The target is a VCBS repeat-containing protein from Aliiroseovarius, possibly a single domain of it.

Target sequence: MSRFQIVKPVLSASLIGGIASALVMGSAGLSQEGTGQGYGANRSAAFAPALAAYEAELAQDCAAFEKGELHIAPGGLQSVADFNGDGITDPVLDTGVYSCSSMASFNRGTGGRVITVFVSDQTAEQGYQRFEFLGEGKVIVSLGDRAILLLAQHGSGCGRSGAEICFGAYSWSEGAFISLGGEVTPVR

Starting nanobody, numbered sequentially along the chain: QVQLVESGGGLVQAGGSLRLSCAASGSIPDIIGMGWYRQAPGKQRELVAAIVGGVETYYADSVKGRFTISRDNAKNTVYLQMNSLKPGDTAVYYCNLKGIIGQRGYDYWGQGTQVTVSS

This is the structural model for those sequences.
Amino acid sequence: MSRFQIVKPVLSASLIGGIASALVMGSAGLSQEGTGQGYGANRSAAFAPALAAYEAELAQDCAAFEKGELHIAPGGLQSVADFNGDGITDPVLDTGVYSCSSMASFNRGTGGRVITVFVSDQTAEQGYQRFEFLGEGKVIVSLGDRAILLLAQHGSGCGRSGAEICFGAYSWSEGAFISLGGEVTPVR
Amino acid sequence: QVQLVESGGGLVQAGGSLRLSCAASGSIPDIIGMGWYRQAPGKQRELVAAIVGGVETYYADSVKGRFTISRDNAKNTVYLQMNSLKPGDTAVYYCNLKGIIGQRGYDYWGQGTQVTVSS
């Protein structure tokens, strides 16, 4: 199954010629009960199933391209933020550590590589919802009890030349990340 | 809310050519990849060709040298030029777009267009 929600077209009733109705909903949001999470100190046990499912999806996507093999470098995961304030760390994964033997531009778009945030959610399958961004990297800043995601962006994404890098700042509000506006420019 | 509309399929004799088009409309996501899959009766859907990372092209071994994928970014349209068609290319061809909108990944599919290659 794709790591992304699957969206199929809704067929118009005006076409009778035997083209059957399409799936009218995406594949995301399967009902889920009881994630069994612990707080902070036990985050690898609570998060391991969600990470394993995500990596299996990446491996499947890689294998679909000429039976590619997924390779994982160390260092992509930071598990130090609690964006939604529920006492469970919300890991941030830089997927640039994944490479596919059959595809050099694996898991990348023109805006950079995929950065995936796993926000704890007791109603989600494996206990986490996924939030995805295209970027060149990330920094997490703690301001008291709040965590701010700083997403390194290609300069064209913030009104600069493509060779310049800037940061978008995001905070959690009401079930999603919201942009704090403006941009964060690196200090010397 | 992306809609993908394929066109250009049909019946063609072996050795012939077809050009498929896939136009994306609606709220266009940050695109990771666009491409073509195909599914023959009784077989699994398989990748045919893709443009990933904005620039890198991929082709299944069975179509290399015969098929060419291209993209018109201004129209959000991807094309598949299919030359030297063989009966084994007979399948329903599906357009696919993988992208991010609203901080969520989506995998959009068209309804498909039939390609039939007669011997």

All structures and outcomes described here are model predictions rather than experimental findings.

The first mutant, Glu56Asp/Gln103Ser, ranks far worse than its parent, the starting nanobody. In the parent, Glu56 in CDR2 rests on target Ser105, while Gln103 in CDR3 lies against target Phe131, Phe133 and Phe177 and hydrogen-bonds to the target's backbone. Both substitutions shorten a contacting side chain, which may cost needed reach, but the mutant has no reliable pose to confirm this.

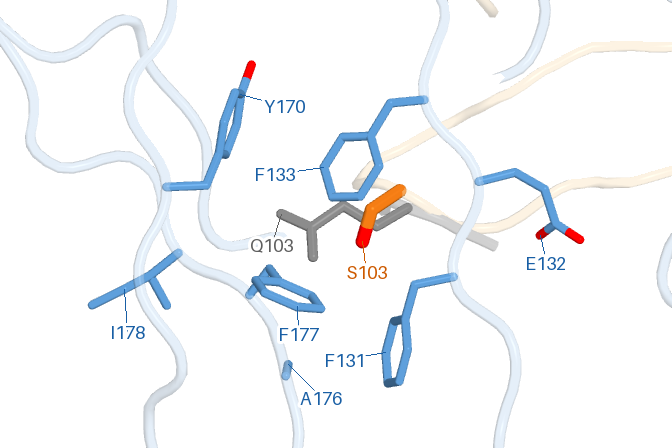
Gln103Ser near target Phe131, Phe133 and Phe177, with the old side chain gray, the new one orange and target residues blue. The close-ups each come from a single predicted structure, whose polar contacts are dashed; a bond that most other predictions lack is treated as absent in the text.

With Tyr58Asp, predicted affinity falls sharply. This CDR2 tyrosine covers target Met103 and hydrogen-bonds to the backbone of target Ala104. The mutant cannot be placed with confidence; a short, charged aspartate is probably a poor partner for the greasy methionine.

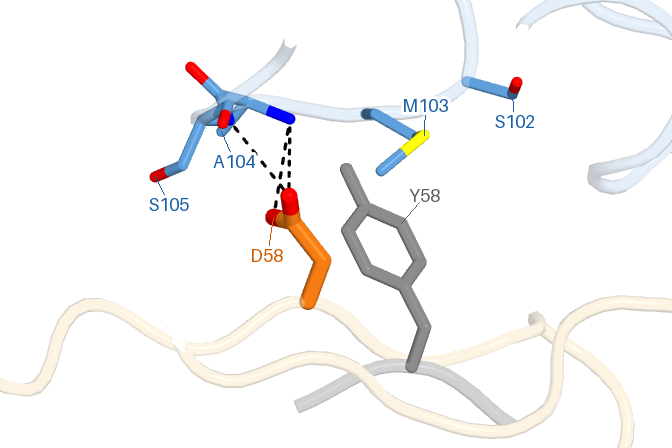
Tyr58Asp beside target Met103 and Ala104.

Met34Leu/Gly53Ala ranks better and becomes the parent. Position 34 in CDR1 has no consistent target contact either way, and Ala53 in CDR2, like the glycine, only grazes target Arg108 to Thr110. Elsewhere, binder Ile32 gains target Asn107 and Val114, and binder Asp30 meets target Leu134, though binder Arg104 leaves target Phe131. One or both substitutions may help indirectly by settling the loops.

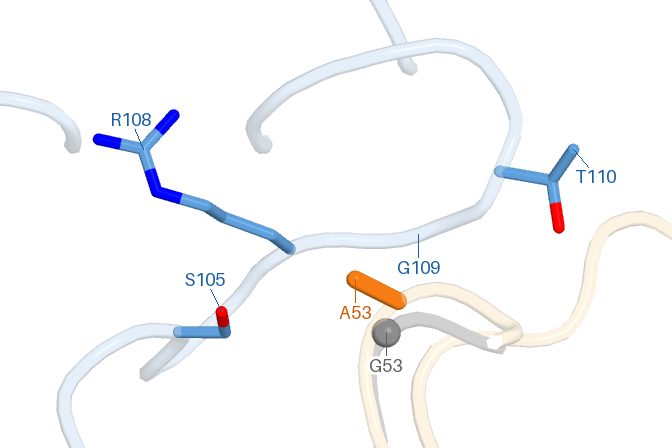
Gly53Ala near target Ser105, Arg108, Gly109 and Thr110.

Predicted affinity rises with Asp30Gly/Gly105Arg, which is also carried forward. Gly105 in CDR3 offered only backbone hydrogen bonds, to target Gln5 and Glu132. Arginine forms a salt bridge with Glu132 and hydrogen-bonds to target Tyr54 and Asn107. In CDR1, Gly30 removes a charge from beside hydrophobic target Leu134. The pose shifts, giving up contacts with target Phe4 and Gln5 while binder Ile100 gains target Val114. Either substitution could contribute.

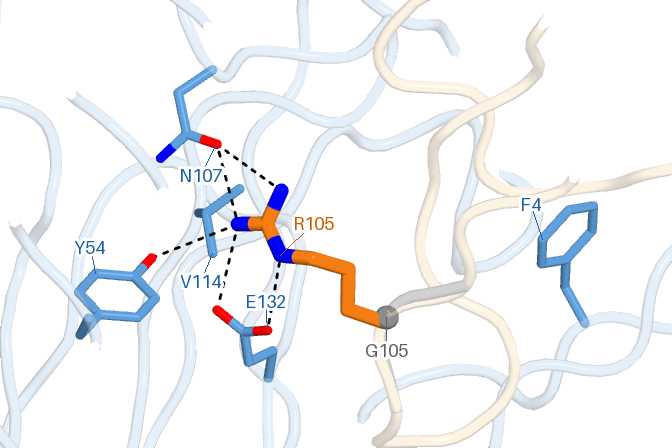
Gly105Arg among target Tyr54, Asn107 and Glu132.

Gly33Gln ranks better than this parent and replaces it. The CDR1 glycine had no lasting contact, and glutamine merely brushes target Met103. However, binder Ala53 now sits against target Gly109, and binder Lys98 forms a salt bridge with target Asp61, suggesting that the benefit comes from adjusting nearby residues.

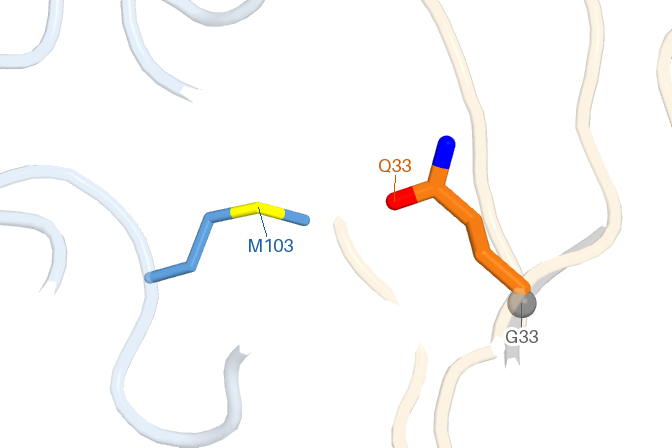
Gly33Gln next to target Met103.

For Tyr59Arg/Arg105Pro, predicted affinity drops steeply, and no dependable pose emerges. Tyr59 in CDR2 hardly reaches target Phe65, whereas Arg105 holds target Glu132, Tyr54 and Asn107. Proline cannot supply those polar bonds and also constrains the loop, a plausible cause, although Arg59 may share responsibility.

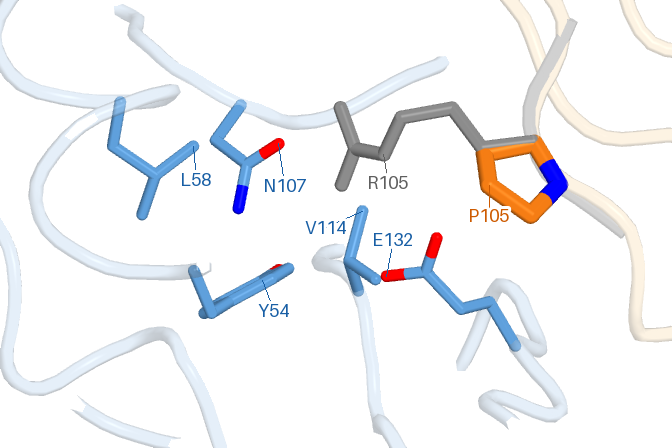
Arg105Pro, overlaid on the parent's pose, with target Tyr54, Asn107 and Glu132.

Ile32Glu/Arg105Ser ranks far below the parent. Ile32 in CDR1 nestles against target Asn107, Arg108 and Leu134. Glutamate would put a charge in this partly hydrophobic spot, while serine gives up the salt bridge at 105. Without a trustworthy pose, both explanations remain inferences.

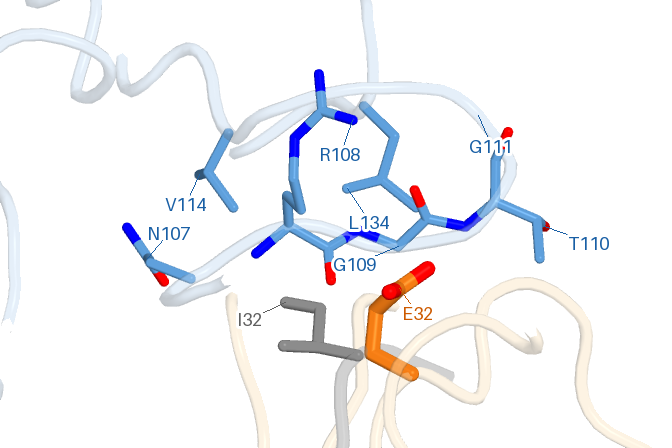
Ile32Glu, overlaid on the parent's pose, near target Asn107, Arg108 and Leu134.

Tyr58Met leaves predicted affinity essentially unchanged, and the parent is kept. Methionine preserves the packing on target Phe65 and Met103 but lacks tyrosine's hydrogen bonds to the backbone of target Ala104 and Ser105. Binder Val52 and Ala53 also lose some contact. Set beside the aspartate result, this suggests that hydrophobic bulk matters more here than the hydroxyl.

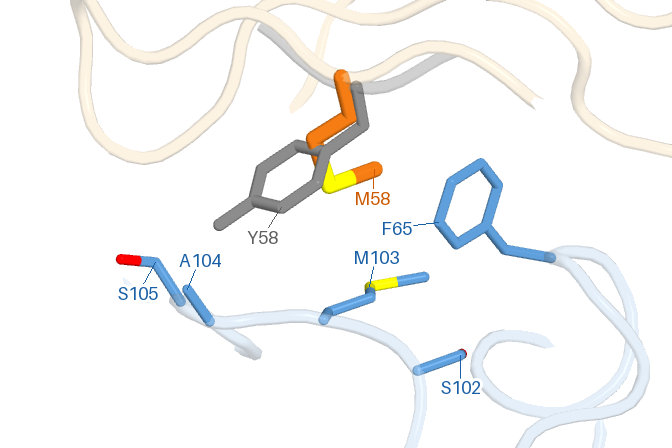
Tyr58Met beside target Phe65, Met103, Ala104 and Ser105.

The mutant Tyr58His/Ile100Glu ranks much worse, with its placement uncertain. Histidine is smaller and more polar than the tyrosine covering target Phe65 and Met103. Ile100 in CDR3 contacts target Val114, Glu132, Phe133 and Leu134, so glutamate would sit among hydrophobic residues and beside a like charge. Either mismatch could be responsible.

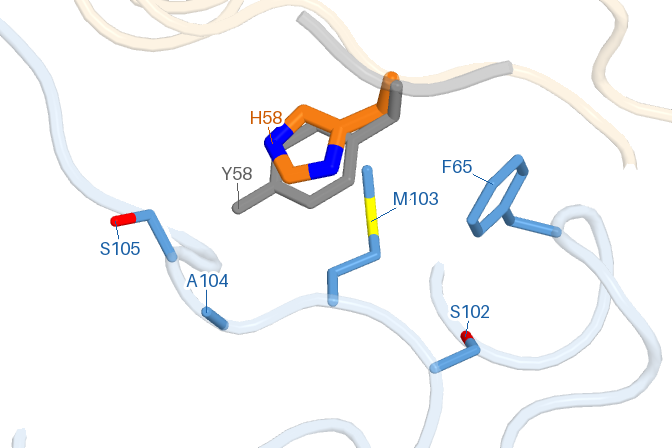
Tyr58His, overlaid on the parent's pose, with target Phe65 and Met103.

A large fall in predicted affinity follows Gly30Arg/Gly54Leu. In the parent, Gly30 skims target Leu134 and Gly54 in CDR2 skims target Thr110. The mutant yields no convincing pose, and such light contacts explain little. Bulky side chains may crowd the interface or disfavor loop shapes that glycine allows.

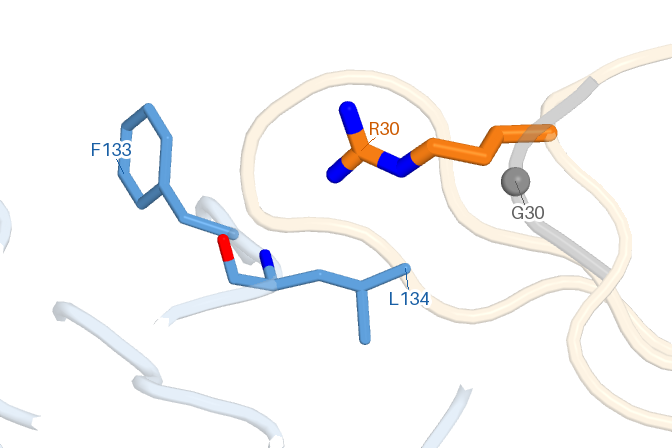
Gly30Arg, overlaid on the parent's pose, near target Phe133 and Leu134.

Glu56Phe/Tyr58Lys ranks far worse. Phe56 trades glutamate's hydrogen bond with target Ser105 for packing on target Ala104. Lys58 still lies along target Phe65 and Met103, but brings a charge to that hydrophobic surface and lacks tyrosine's bonds to the backbone. Since methionine did without those bonds, the charge or the substitution at 56 is a likelier cause. In CDR3, Arg104 also loses target Gln129 and Phe131, and Arg105 loses target Tyr54.

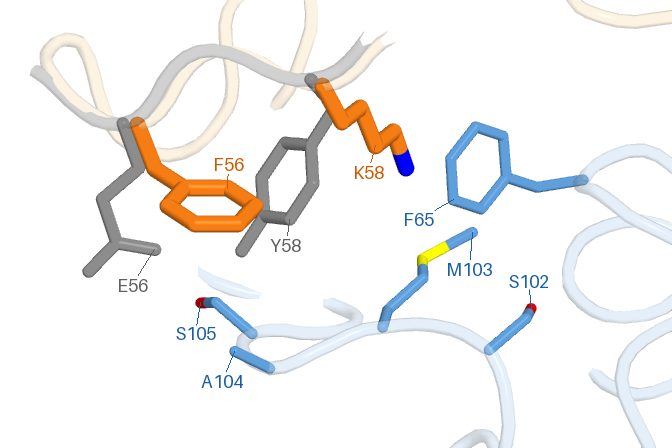
Glu56Phe/Tyr58Lys near target Phe65, Met103, Ala104 and Ser105.

Predicted affinity is much lower for Ile32Ser/Tyr59Trp, which has no well-defined pose. Serine is probably too small and polar to replace isoleucine against target Asn107, Arg108 and Leu134, while tryptophan adds bulk where Tyr59 scarcely met target Phe65. Neither position has been varied alone, so the blame cannot be assigned.

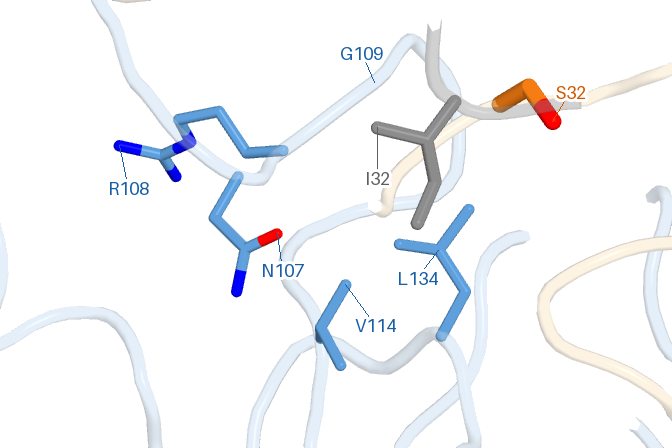
Ile32Ser near target Asn107, Arg108, Val114 and Leu134.

Gln103His/Arg104Glu ranks worse than the parent. Histidine retains glutamine's packing on target Phe131, Phe133 and Phe177, along with its hydrogen bonds. Glu104, however, loses arginine's bond to target Gln129 and its contact with Phe131, ending up near the like-charged target Glu132. The salt bridge from binder Lys98 disappears too. The contacts point toward the charge reversal without proving it responsible.

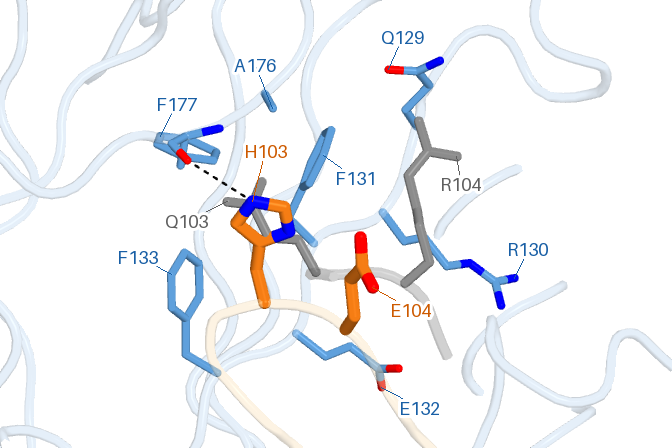
Gln103His/Arg104Glu with target Gln129, Phe131, Glu132, Phe133 and Phe177.

With Arg104Val/Arg105Ser, predicted affinity falls. Valine no longer engages target Gln129 or Phe131. Serine hydrogen-bonds to target Glu132, but the salt bridge and the bonds to target Tyr54 and Asn107 are gone, probably for want of length and charge. This mutant keeps a pose despite Ser105, hinting that Ile32Glu contributed to the steeper drop earlier.

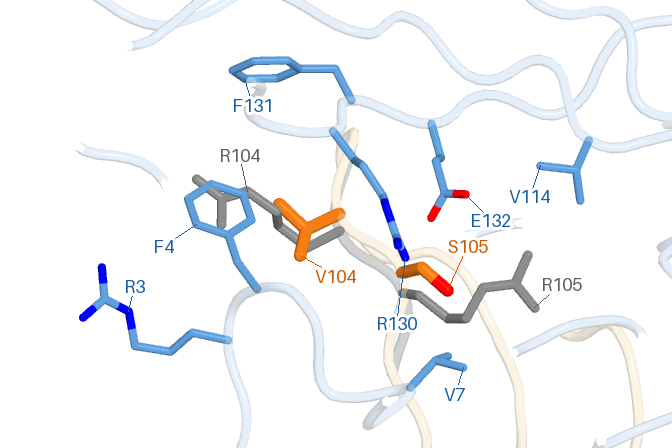
Arg104Val/Arg105Ser near target Arg3, Phe131 and Glu132.

Ala53Ser/Ile100Phe ranks below the parent. Ser53 keeps target Gly109 but loses Arg108, and Phe100 keeps target Val114, Glu132 and Leu134 but loses Phe133. Binder Ile32 also slips off Leu134, and binder Arg105 loses target Tyr54. The larger ring may wedge its neighbors apart, though the serine could also play a part.

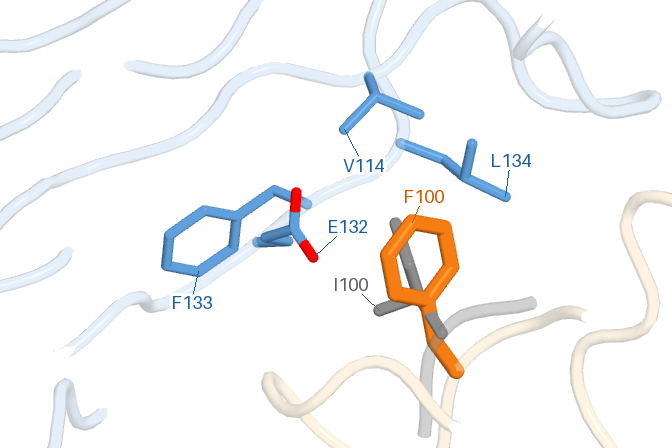
Ile100Phe among target Val114, Glu132, Phe133 and Leu134.

The best design overall carries Asp30Gly/Gly33Gln/Met34Leu/Gly53Ala/Gly105Arg. It ranks far better than the starting nanobody, and its interface is predicted with confidence.

Final sequence: QVQLVESGGGLVQAGGSLRLSCAASGSIPGIIQLGWYRQAPGKQRELVAAIVAGVETYYADSVKGRFTISRDNAKNTVYLQMNSLKPGDTAVYYCNLKGIIGQRRYDYWGQGTQVTVSS

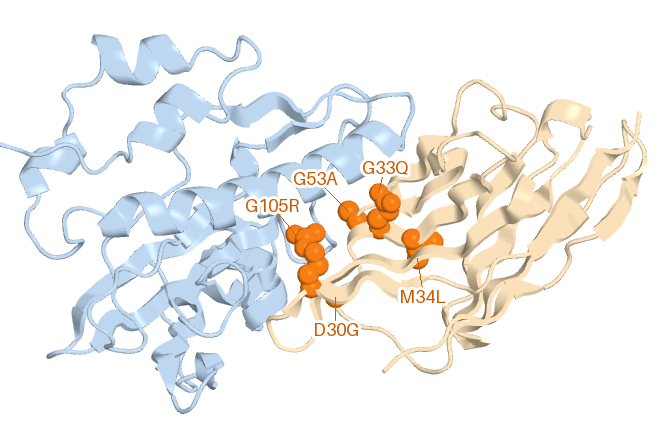
The final complex, with the target pale blue, the nanobody pale orange and side chains that differ from the start as orange spheres.

Against this target, the predictions favor a CDR3 that grips the strand from target Phe131 to Leu134. That means a branched hydrophobe at binder position 100, glutamine or possibly histidine at 103 against the phenylalanines, and arginines at 104 and 105, the latter pairing with target Glu132. Binder Lys98 adds a salt bridge to target Asp61.

The target's loop from Met103 to Gly109 is best met by binder Ile32, Ala53, a hydrogen-bonding Glu56, and a large, uncharged, hydrophobic residue at 58, either tyrosine or methionine. Binder framework Leu47 covers target Ala64 and Phe65. Glutamine is favored over glycine at binder position 33, despite little direct contact.

The clearest substitution to avoid is aspartate at 58. Paired substitutions also argue, less directly, against lysine or histidine there, polar residues at 32, glutamate or phenylalanine at 100, bulk at 30 and 54, shortening or replacing Glu56, serine at 103, and giving up either CDR3 arginine.